Student: The target is the CRISPR-associated endoribonuclease Cas2 from Chloroflexota. Its site combines a mostly helical face with an extended C-terminal tail.

The target sequence is MVAGQFVVVAYDVPDDRRRERLHKALLNYGTPVQYSLFECLADEEELKRMKKQVQRIIKPRLDHVRYYYLCKACVKRIESTLGPEVAHEVEVLVV

The starting minibinder is NLYKEYIEQYMRQFGGRKFIEALLENVEKVADIDKEKFNLNIDIIMEAVKEIELDDDLAKEILKALDKYKGSKNAQKLKDLVKKKIKEQAAN

Backbone model:
Amino acid sequence: MVAGQFVVVAYDVPDDRRRERLHKALLNYGTPVQYSLFECLADEEELKRMKKQVQRIIKPRLDHVRYYYLCKACVKRIESTLGPEVAHEVEVLVV
Amino acid sequence: NLYKEYIEQYMRQFGGRKFIEALLENVEKVADIDKEKFNLNIDIIMEAVKEIELDDDLAKEILKALDKYKGSKNAQKLKDLVKKKIKEQAAN
């Protein structure tokens, strides 16, 4: 059972190498929906791990990361013109 | 390329960490039953590992889960990949 929080992670990281590392770190927890914007489904433990990875990658004086925590009602109101579907649970099937 | 699309589809919904953990459970379930599915699950994990920044806890989890498959070339390849990736990430 997963009691996930919907978290939007927006970042501004000028350095290409750090930005690529940050992108790969966030892939542990969610999916990129636009440049420098991720939608993640994470419980409290996963959020702690994610933030720890982010902190190890970014340089606080140069890089900015912002976390938006959305309730279920707000998630339902997300609208997109064209792009990936809003994150939802899917069973992993392996052949 | 098929693995990449499959990985992207499922990682979008779970995140890479949970996806890899689920595949490791499948590896255990099929290890003594279906060698082809065993190897396929390992191959998929390898591709997923390439796409993410591995944290130390997940790396340890993968290595521990694979320790019991000493006769498997695919399992050893994945272990080698995880070790190489952690070393590279620590250097940069």

How are changes to the binder judged?

Tutor: Each gain or loss comes from how a structure prediction model rates that variant's interface, so structures and outcomes are computed, not measured. Every step starts from the best design so far and is compared with it.

Student: What do p.Phe14Met, p.Phe19Tyr and p.Ile52Phe do together?

Tutor: Predicted binding is reduced. Met14, in helix 1, loses target Glu91, while Tyr19, in helix 2, stays against target Val92. The loop residue Phe52 additionally reaches target Lys24, but elsewhere binder Tyr6 loses its hydrogen bond to the tail, and binder Met11 leaves target Leu27. No single change can be blamed.

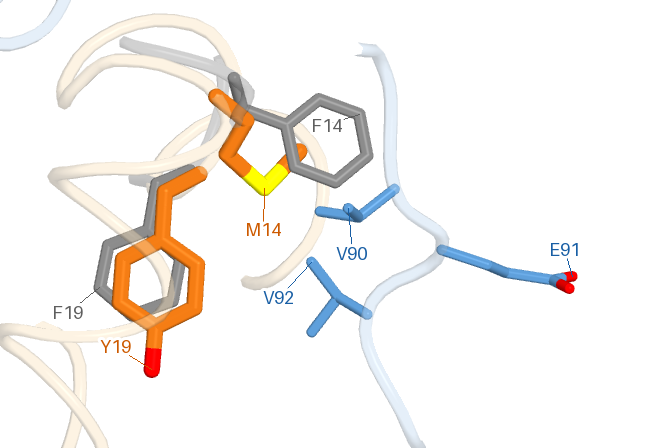
Changes p.Phe14Met and p.Phe19Tyr near target Val90, Glu91 and Val92, with old side chains gray, new ones orange and target residues blue. Dashes in these pictures mark polar contacts in a single prediction; only those that persist from model to model count as bonds in the text.

Student: How about p.Tyr10Phe, p.Arg17Lys and p.Asp55Gly?

Tutor: They are strongly disfavored by the calculation. Originally, Tyr10 in helix 1 touches target Val92, Arg17 in helix 2 meets target Asn28 and Arg49, and loop residue Asp55 touches target Gln53. The variant cannot be placed reliably, so there are no new contacts to interpret.

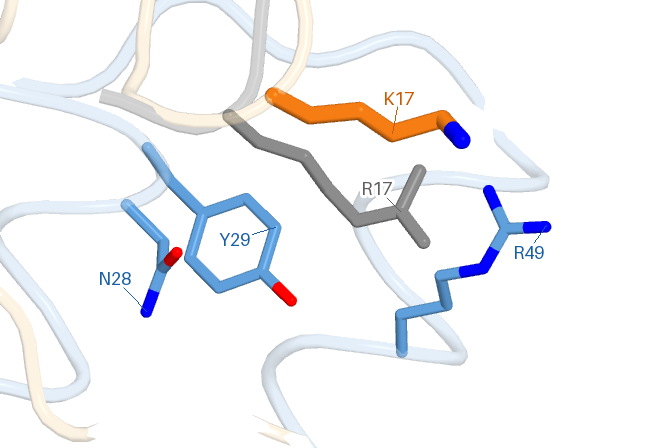
Change p.Arg17Lys, overlaid on the earlier design's pose, near target Asn28, Tyr29 and Arg49.

Student: And p.Asn41Ile alone?

Tutor: That is a poorer predicted binder. Asn41, in helix 3, rests against target Val94, whereas isoleucine finds no lasting partner, and binder Lys37 loses target Val95. A branched, nonpolar side chain may fit this spot badly despite the nearby valines.

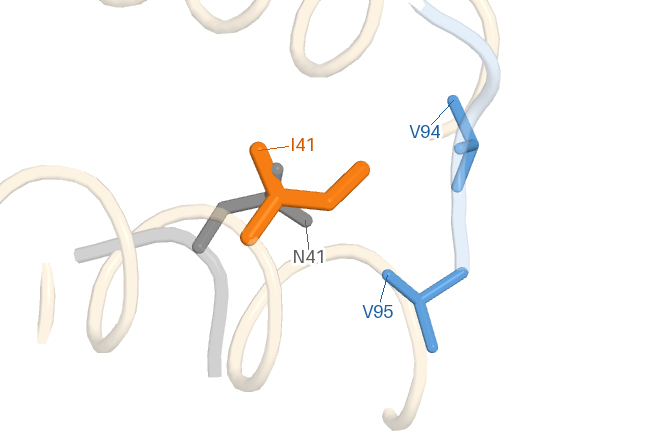
Change p.Asn41Ile beside target Val94 and Val95.

Student: What happens with p.Tyr10His, p.Phe14Ile and p.Leu40Val?

Tutor: Predicted binding is essentially unchanged, so they are not kept. His10 adds target Leu93, Ile14 gives up target Glu91, and the shorter Val40, in helix 3, no longer reaches target Val95. Gains and losses may cancel.

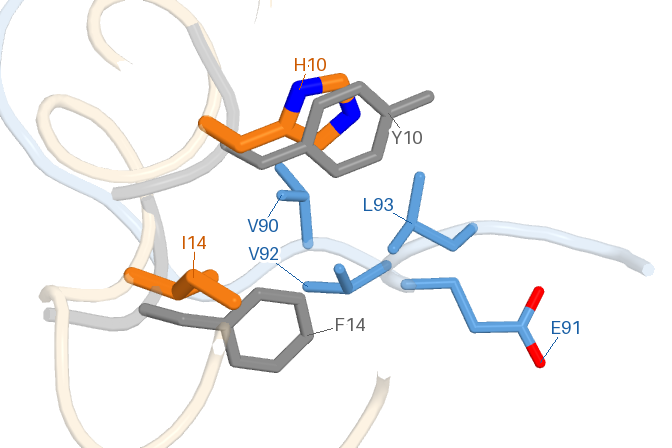
Changes p.Phe14Ile and p.Tyr10His along target Val90 to Leu93.

Student: Does p.Gln13His matter?

Tutor: The predicted effect is about neutral, and the starting design stays. In helix 1, histidine keeps glutamine's contact with target Val90 but loses its hydrogen bond to the backbone of target His88. Binder Ile44 now touches target Val95, perhaps compensating.

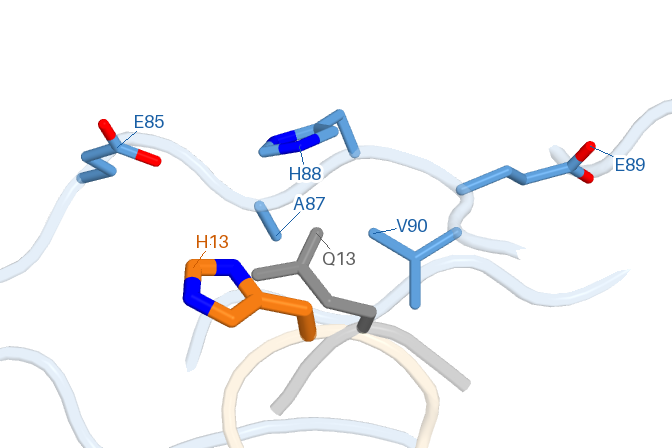
Change p.Gln13His near target His88, Glu89 and Val90.

Student: What about p.Met11Trp, p.Gly15Phe and p.Asn41Leu?

Tutor: Predicted binding is sharply reduced, and no dependable bound arrangement emerges. Beforehand, Met11 in helix 1 lies against target Leu27, loop residue Gly15 skims target Leu27 to Gly30, and Asn41 meets the tail. The large rings may crowd the helical face, though the changes are not separated.

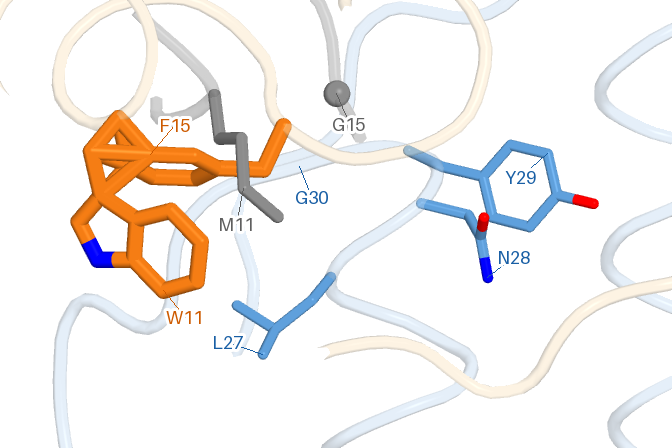
Changes p.Gly15Phe and p.Met11Trp beside target Leu27 to Gly30.

Student: And p.Ala22Lys, p.Glu53Tyr and p.Asp55Glu?

Tutor: This is a better predicted binder and becomes the best design so far. In the loop, Tyr53 gives up a salt bridge to target Arg21 but keeps its backbone hydrogen bonds to target Lys24 and Asn28. Glu55 still touches target Gln53 and now hydrogen-bonds to target Tyr29, plausibly because glutamate reaches farther than aspartate. Lys22, in helix 2, loses alanine's contact with target Val92. The credit belongs to the set.

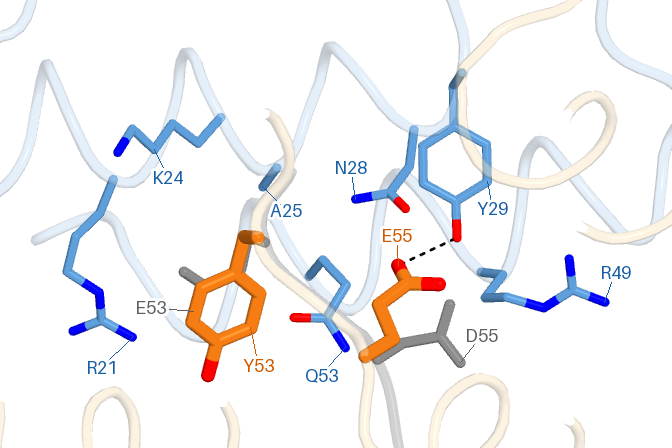
Changes p.Glu53Tyr and p.Asp55Glu among target Arg21, Lys24, Asn28, Tyr29 and Gln53.

Student: What does p.Ala48Val do?

Tutor: It is favored by the calculation and is carried forward too. Neither residue at this helix 3 position steadily touches the target, but binder Gln13 gains a hydrogen bond to the backbone of target Val90. The effect seems indirect, perhaps through packing within the binder.

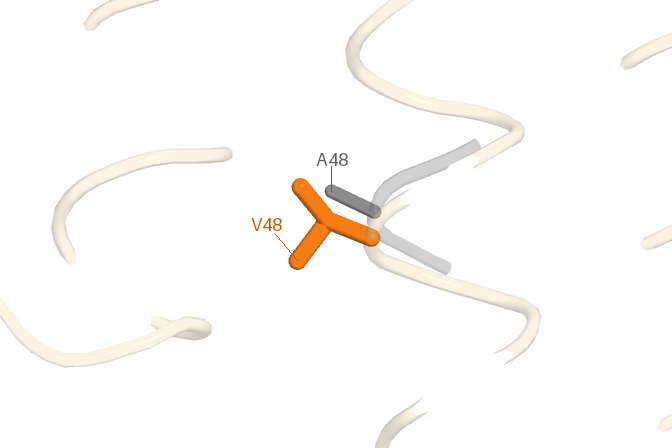
Change p.Ala48Val, with no target residue close enough to draw.

Student: How does p.Arg12Asn fare?

Tutor: The predicted effect is negative. In the best design so far, Arg12 of helix 1 lies against target Glu85 and Ala87. Asparagine instead hydrogen-bonds to target Thr31, which apparently does not make up for arginine's reach or its positive charge near a glutamate.

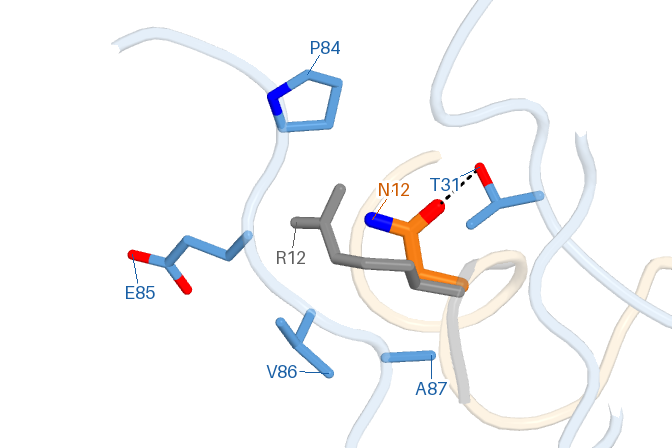
Change p.Arg12Asn near target Thr31, Glu85 and Ala87.

Student: And p.Met11Gly?

Tutor: That is a far poorer predicted binder, whose position on the target is uncertain. Glycine removes the side chain that covers target Leu27 and may also loosen helix 1. Either could explain the loss.

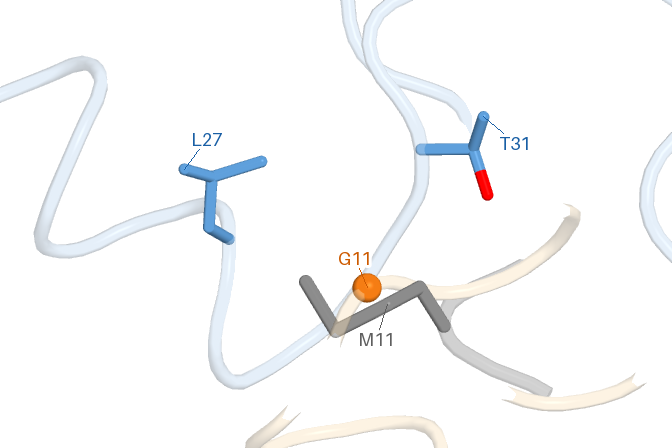
Change p.Met11Gly beside target Leu27 and Thr31.

Student: What comes of p.Asn26Ile?

Tutor: Predicted binding stays about level, so asparagine remains. In helix 2, Asn26 only grazes target Leu93 and Val95, while isoleucine settles against target Val94. An added hydrophobic contact does not guarantee a gain.

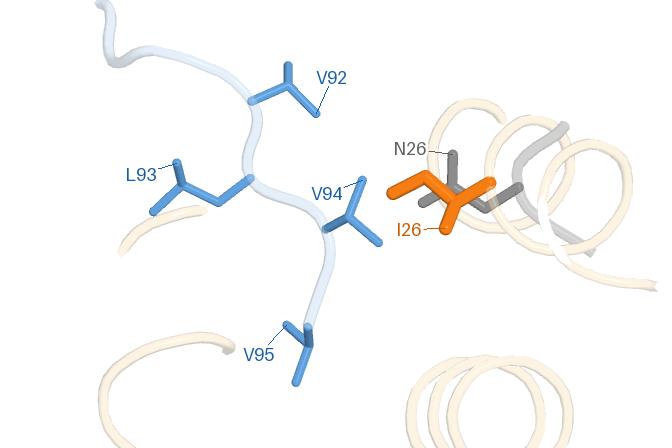
Change p.Asn26Ile along target Val92 to Val95.

Student: Suppose a step combines p.Arg12Lys, p.Gly15Asn and p.Lys37Ile?

Tutor: The predicted effect is strongly negative. Lys12 leaves target Glu85 and Ala87, and its backbone bonds to target Thr31. Asn15 presses on target Tyr29, while Ile37, in helix 3, keeps target Val95. Binder Gln13 also loses its bond to target Val90. Filling the space beside glycine might shift the binder, but the lost arginine could matter too.

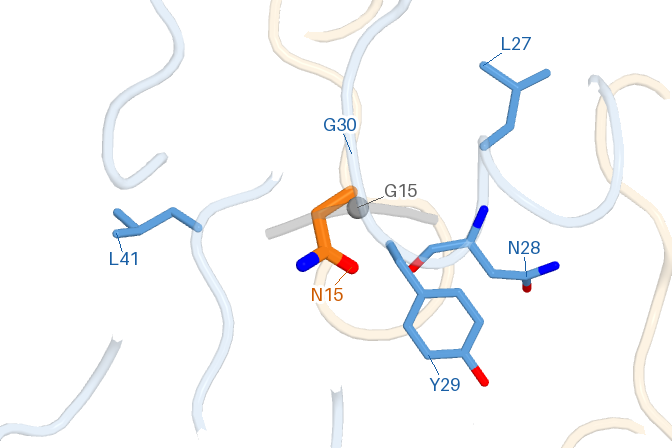
Change p.Gly15Asn near target Leu27 to Gly30 and Leu41.

Student: What about p.Arg12Phe, p.Lys37Arg and p.Leu40Asp?

Tutor: The calculation disfavors them. Phe12 spreads over target Thr31 and Pro84 to Ala87, and Arg37 keeps target Val95, but Asp40 hardly reaches that valine. A carboxylate is probably a poor substitute for leucine against a nonpolar side chain. Binder Gln13 again loses its hydrogen bond.

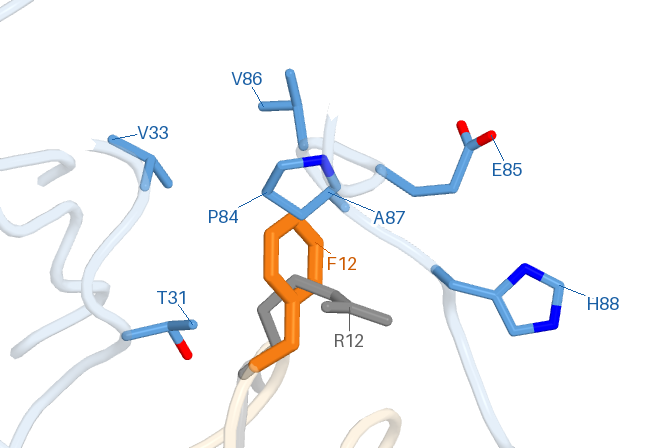
Change p.Arg12Phe near target Thr31, Val33 and Pro84 to His88.

Student: And p.Tyr10Phe with p.Tyr53Glu and p.Glu55Asp?

Tutor: Predicted binding is reduced. Glu53 recovers the salt bridge to target Arg21, but the shorter Asp55 loses the hydrogen bond to target Tyr29. Phe10 retains target Leu93 while letting go of target Val90 and Val92, so contacts thin out on both parts of the site.

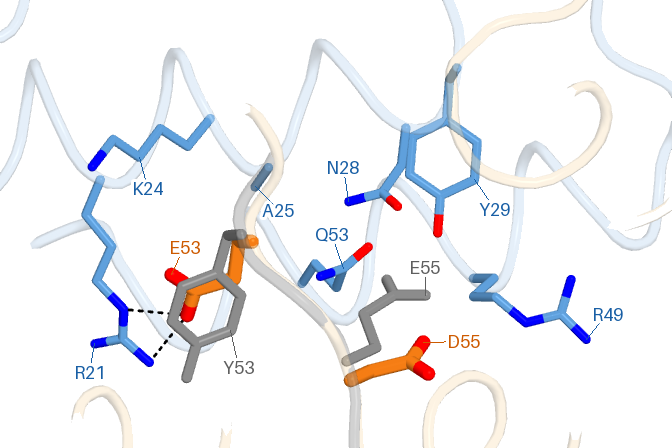
Changes p.Tyr53Glu and p.Glu55Asp near target Arg21, Lys24, Tyr29 and Gln53.

Student: What does p.Arg12His do alone?

Tutor: It gives a poorer predicted binder. Histidine touches target Thr31 and Pro84 and bonds to the backbone of target Glu85, but leaves target Ala87, and binder Gln13 loses its bond to target Val90. As with asparagine, a new hydrogen bond seems not to replace what arginine offers.

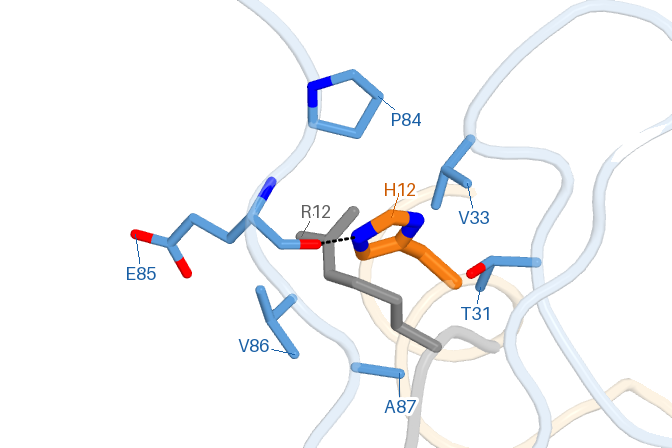
Change p.Arg12His near target Thr31, Pro84, Glu85 and Ala87.

Student: How about p.Ile7Leu with p.Tyr53Glu and p.Glu55Asp?

Tutor: That combination is heavily disfavored by the calculation. Position 7, in helix 1, has no stable target contact either way. Glu53 regains target Arg21, Asp55 loses the bond to target Tyr29, and binder Tyr10 and Gln13 lose some tail contacts. Both steps restoring the original loop fare worse, which suggests Tyr53 and Glu55 help, though each includes another change.

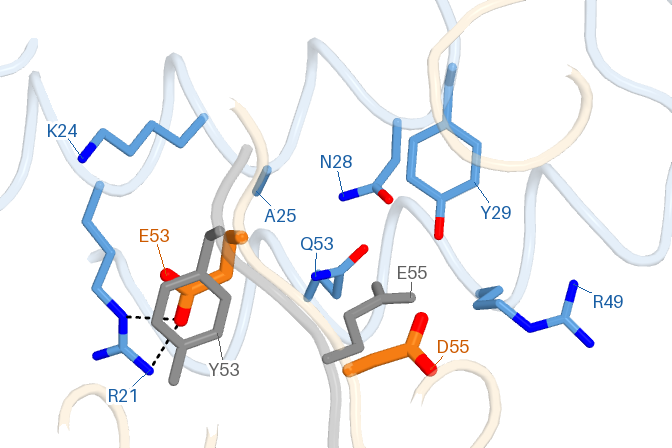
Changes p.Tyr53Glu and p.Glu55Asp beside target Arg21, Asn28, Tyr29 and Arg49.

Student: And p.Met11Tyr, p.Arg17His and p.Asn26Ser?

Tutor: The predicted effect is negative. Tyr11 trades packing against target Leu27 for a hydrogen bond to its backbone and contact with target Thr31. His17 keeps the backbone bond to target Asn28 but loses target Tyr29 and Arg49, while Ser26 only brushes the tail. Lost packing may outweigh removing a positive charge from beside target Arg49.

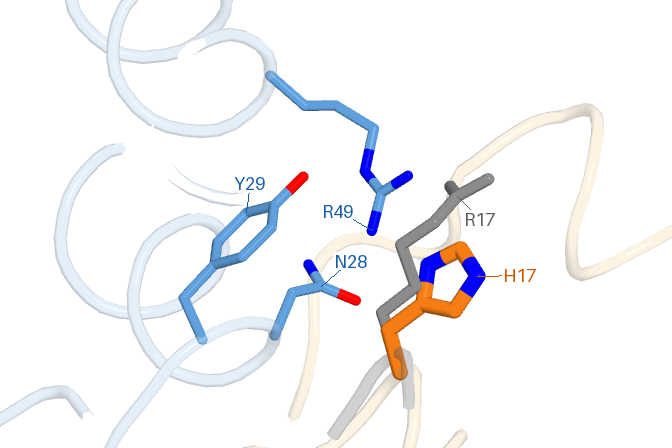
Change p.Arg17His near target Asn28, Tyr29 and Arg49.

Student: Which design comes out best overall?

Tutor: The one carrying p.Ala22Lys, p.Ala48Val, p.Glu53Tyr and p.Asp55Glu. It is a far better predicted binder than the start, with a confidently modelled interface.

Its sequence is NLYKEYIEQYMRQFGGRKFIEKLLENVEKVADIDKEKFNLNIDIIMEVVKEIYLEDDLAKEILKALDKYKGSKNAQKLKDLVKKKIKEQAAN

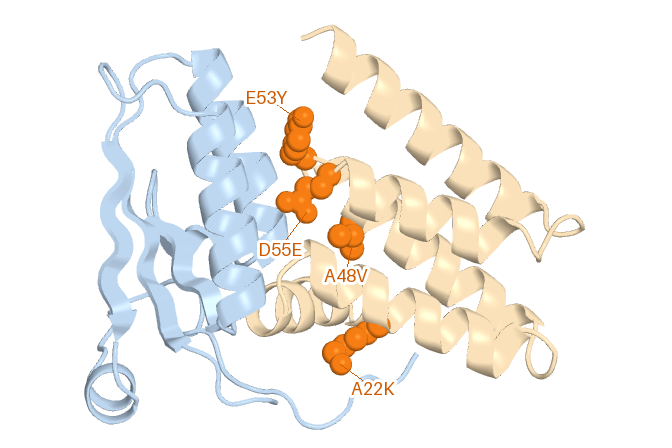
The whole final complex, with the target pale blue, the binder pale orange and side chains that differ from the start as orange spheres.

Student: So what does this target want from a binder?

Tutor: On the helical face, the predictions favor a flexible, nonpolar Met11 against target Leu27, which binder Ile52 also covers. The backbones of binder Gly16, Arg17 and Tyr53 hydrogen-bond to target Asn28, and binder Lys18 pairs with target Glu46. Binder Tyr53 and Glu55 are favored as part of a set, with the ring against target Lys24 and Ala25 and the longer acid reaching target Tyr29.

Along the tail, they favor the long, positive Arg12 beside target Glu85. The best design also has Gln13 bonding to the backbone of target Val90, aromatic Tyr6 and Tyr10 against target Leu93, and nonpolar Leu40 and Ile44 around target Val95, whose backbone bonds to the binder's polar Asn41. Away from the interface, valine is preferred to alanine at binder position 48.

The predictions argue against stripping the side chain from binder Met11, replacing Arg12 or putting isoleucine at position 41. Less certainly, since those changes come in groups, they discourage enlarging Gly15, placing an acid at position 40 or shortening Glu55.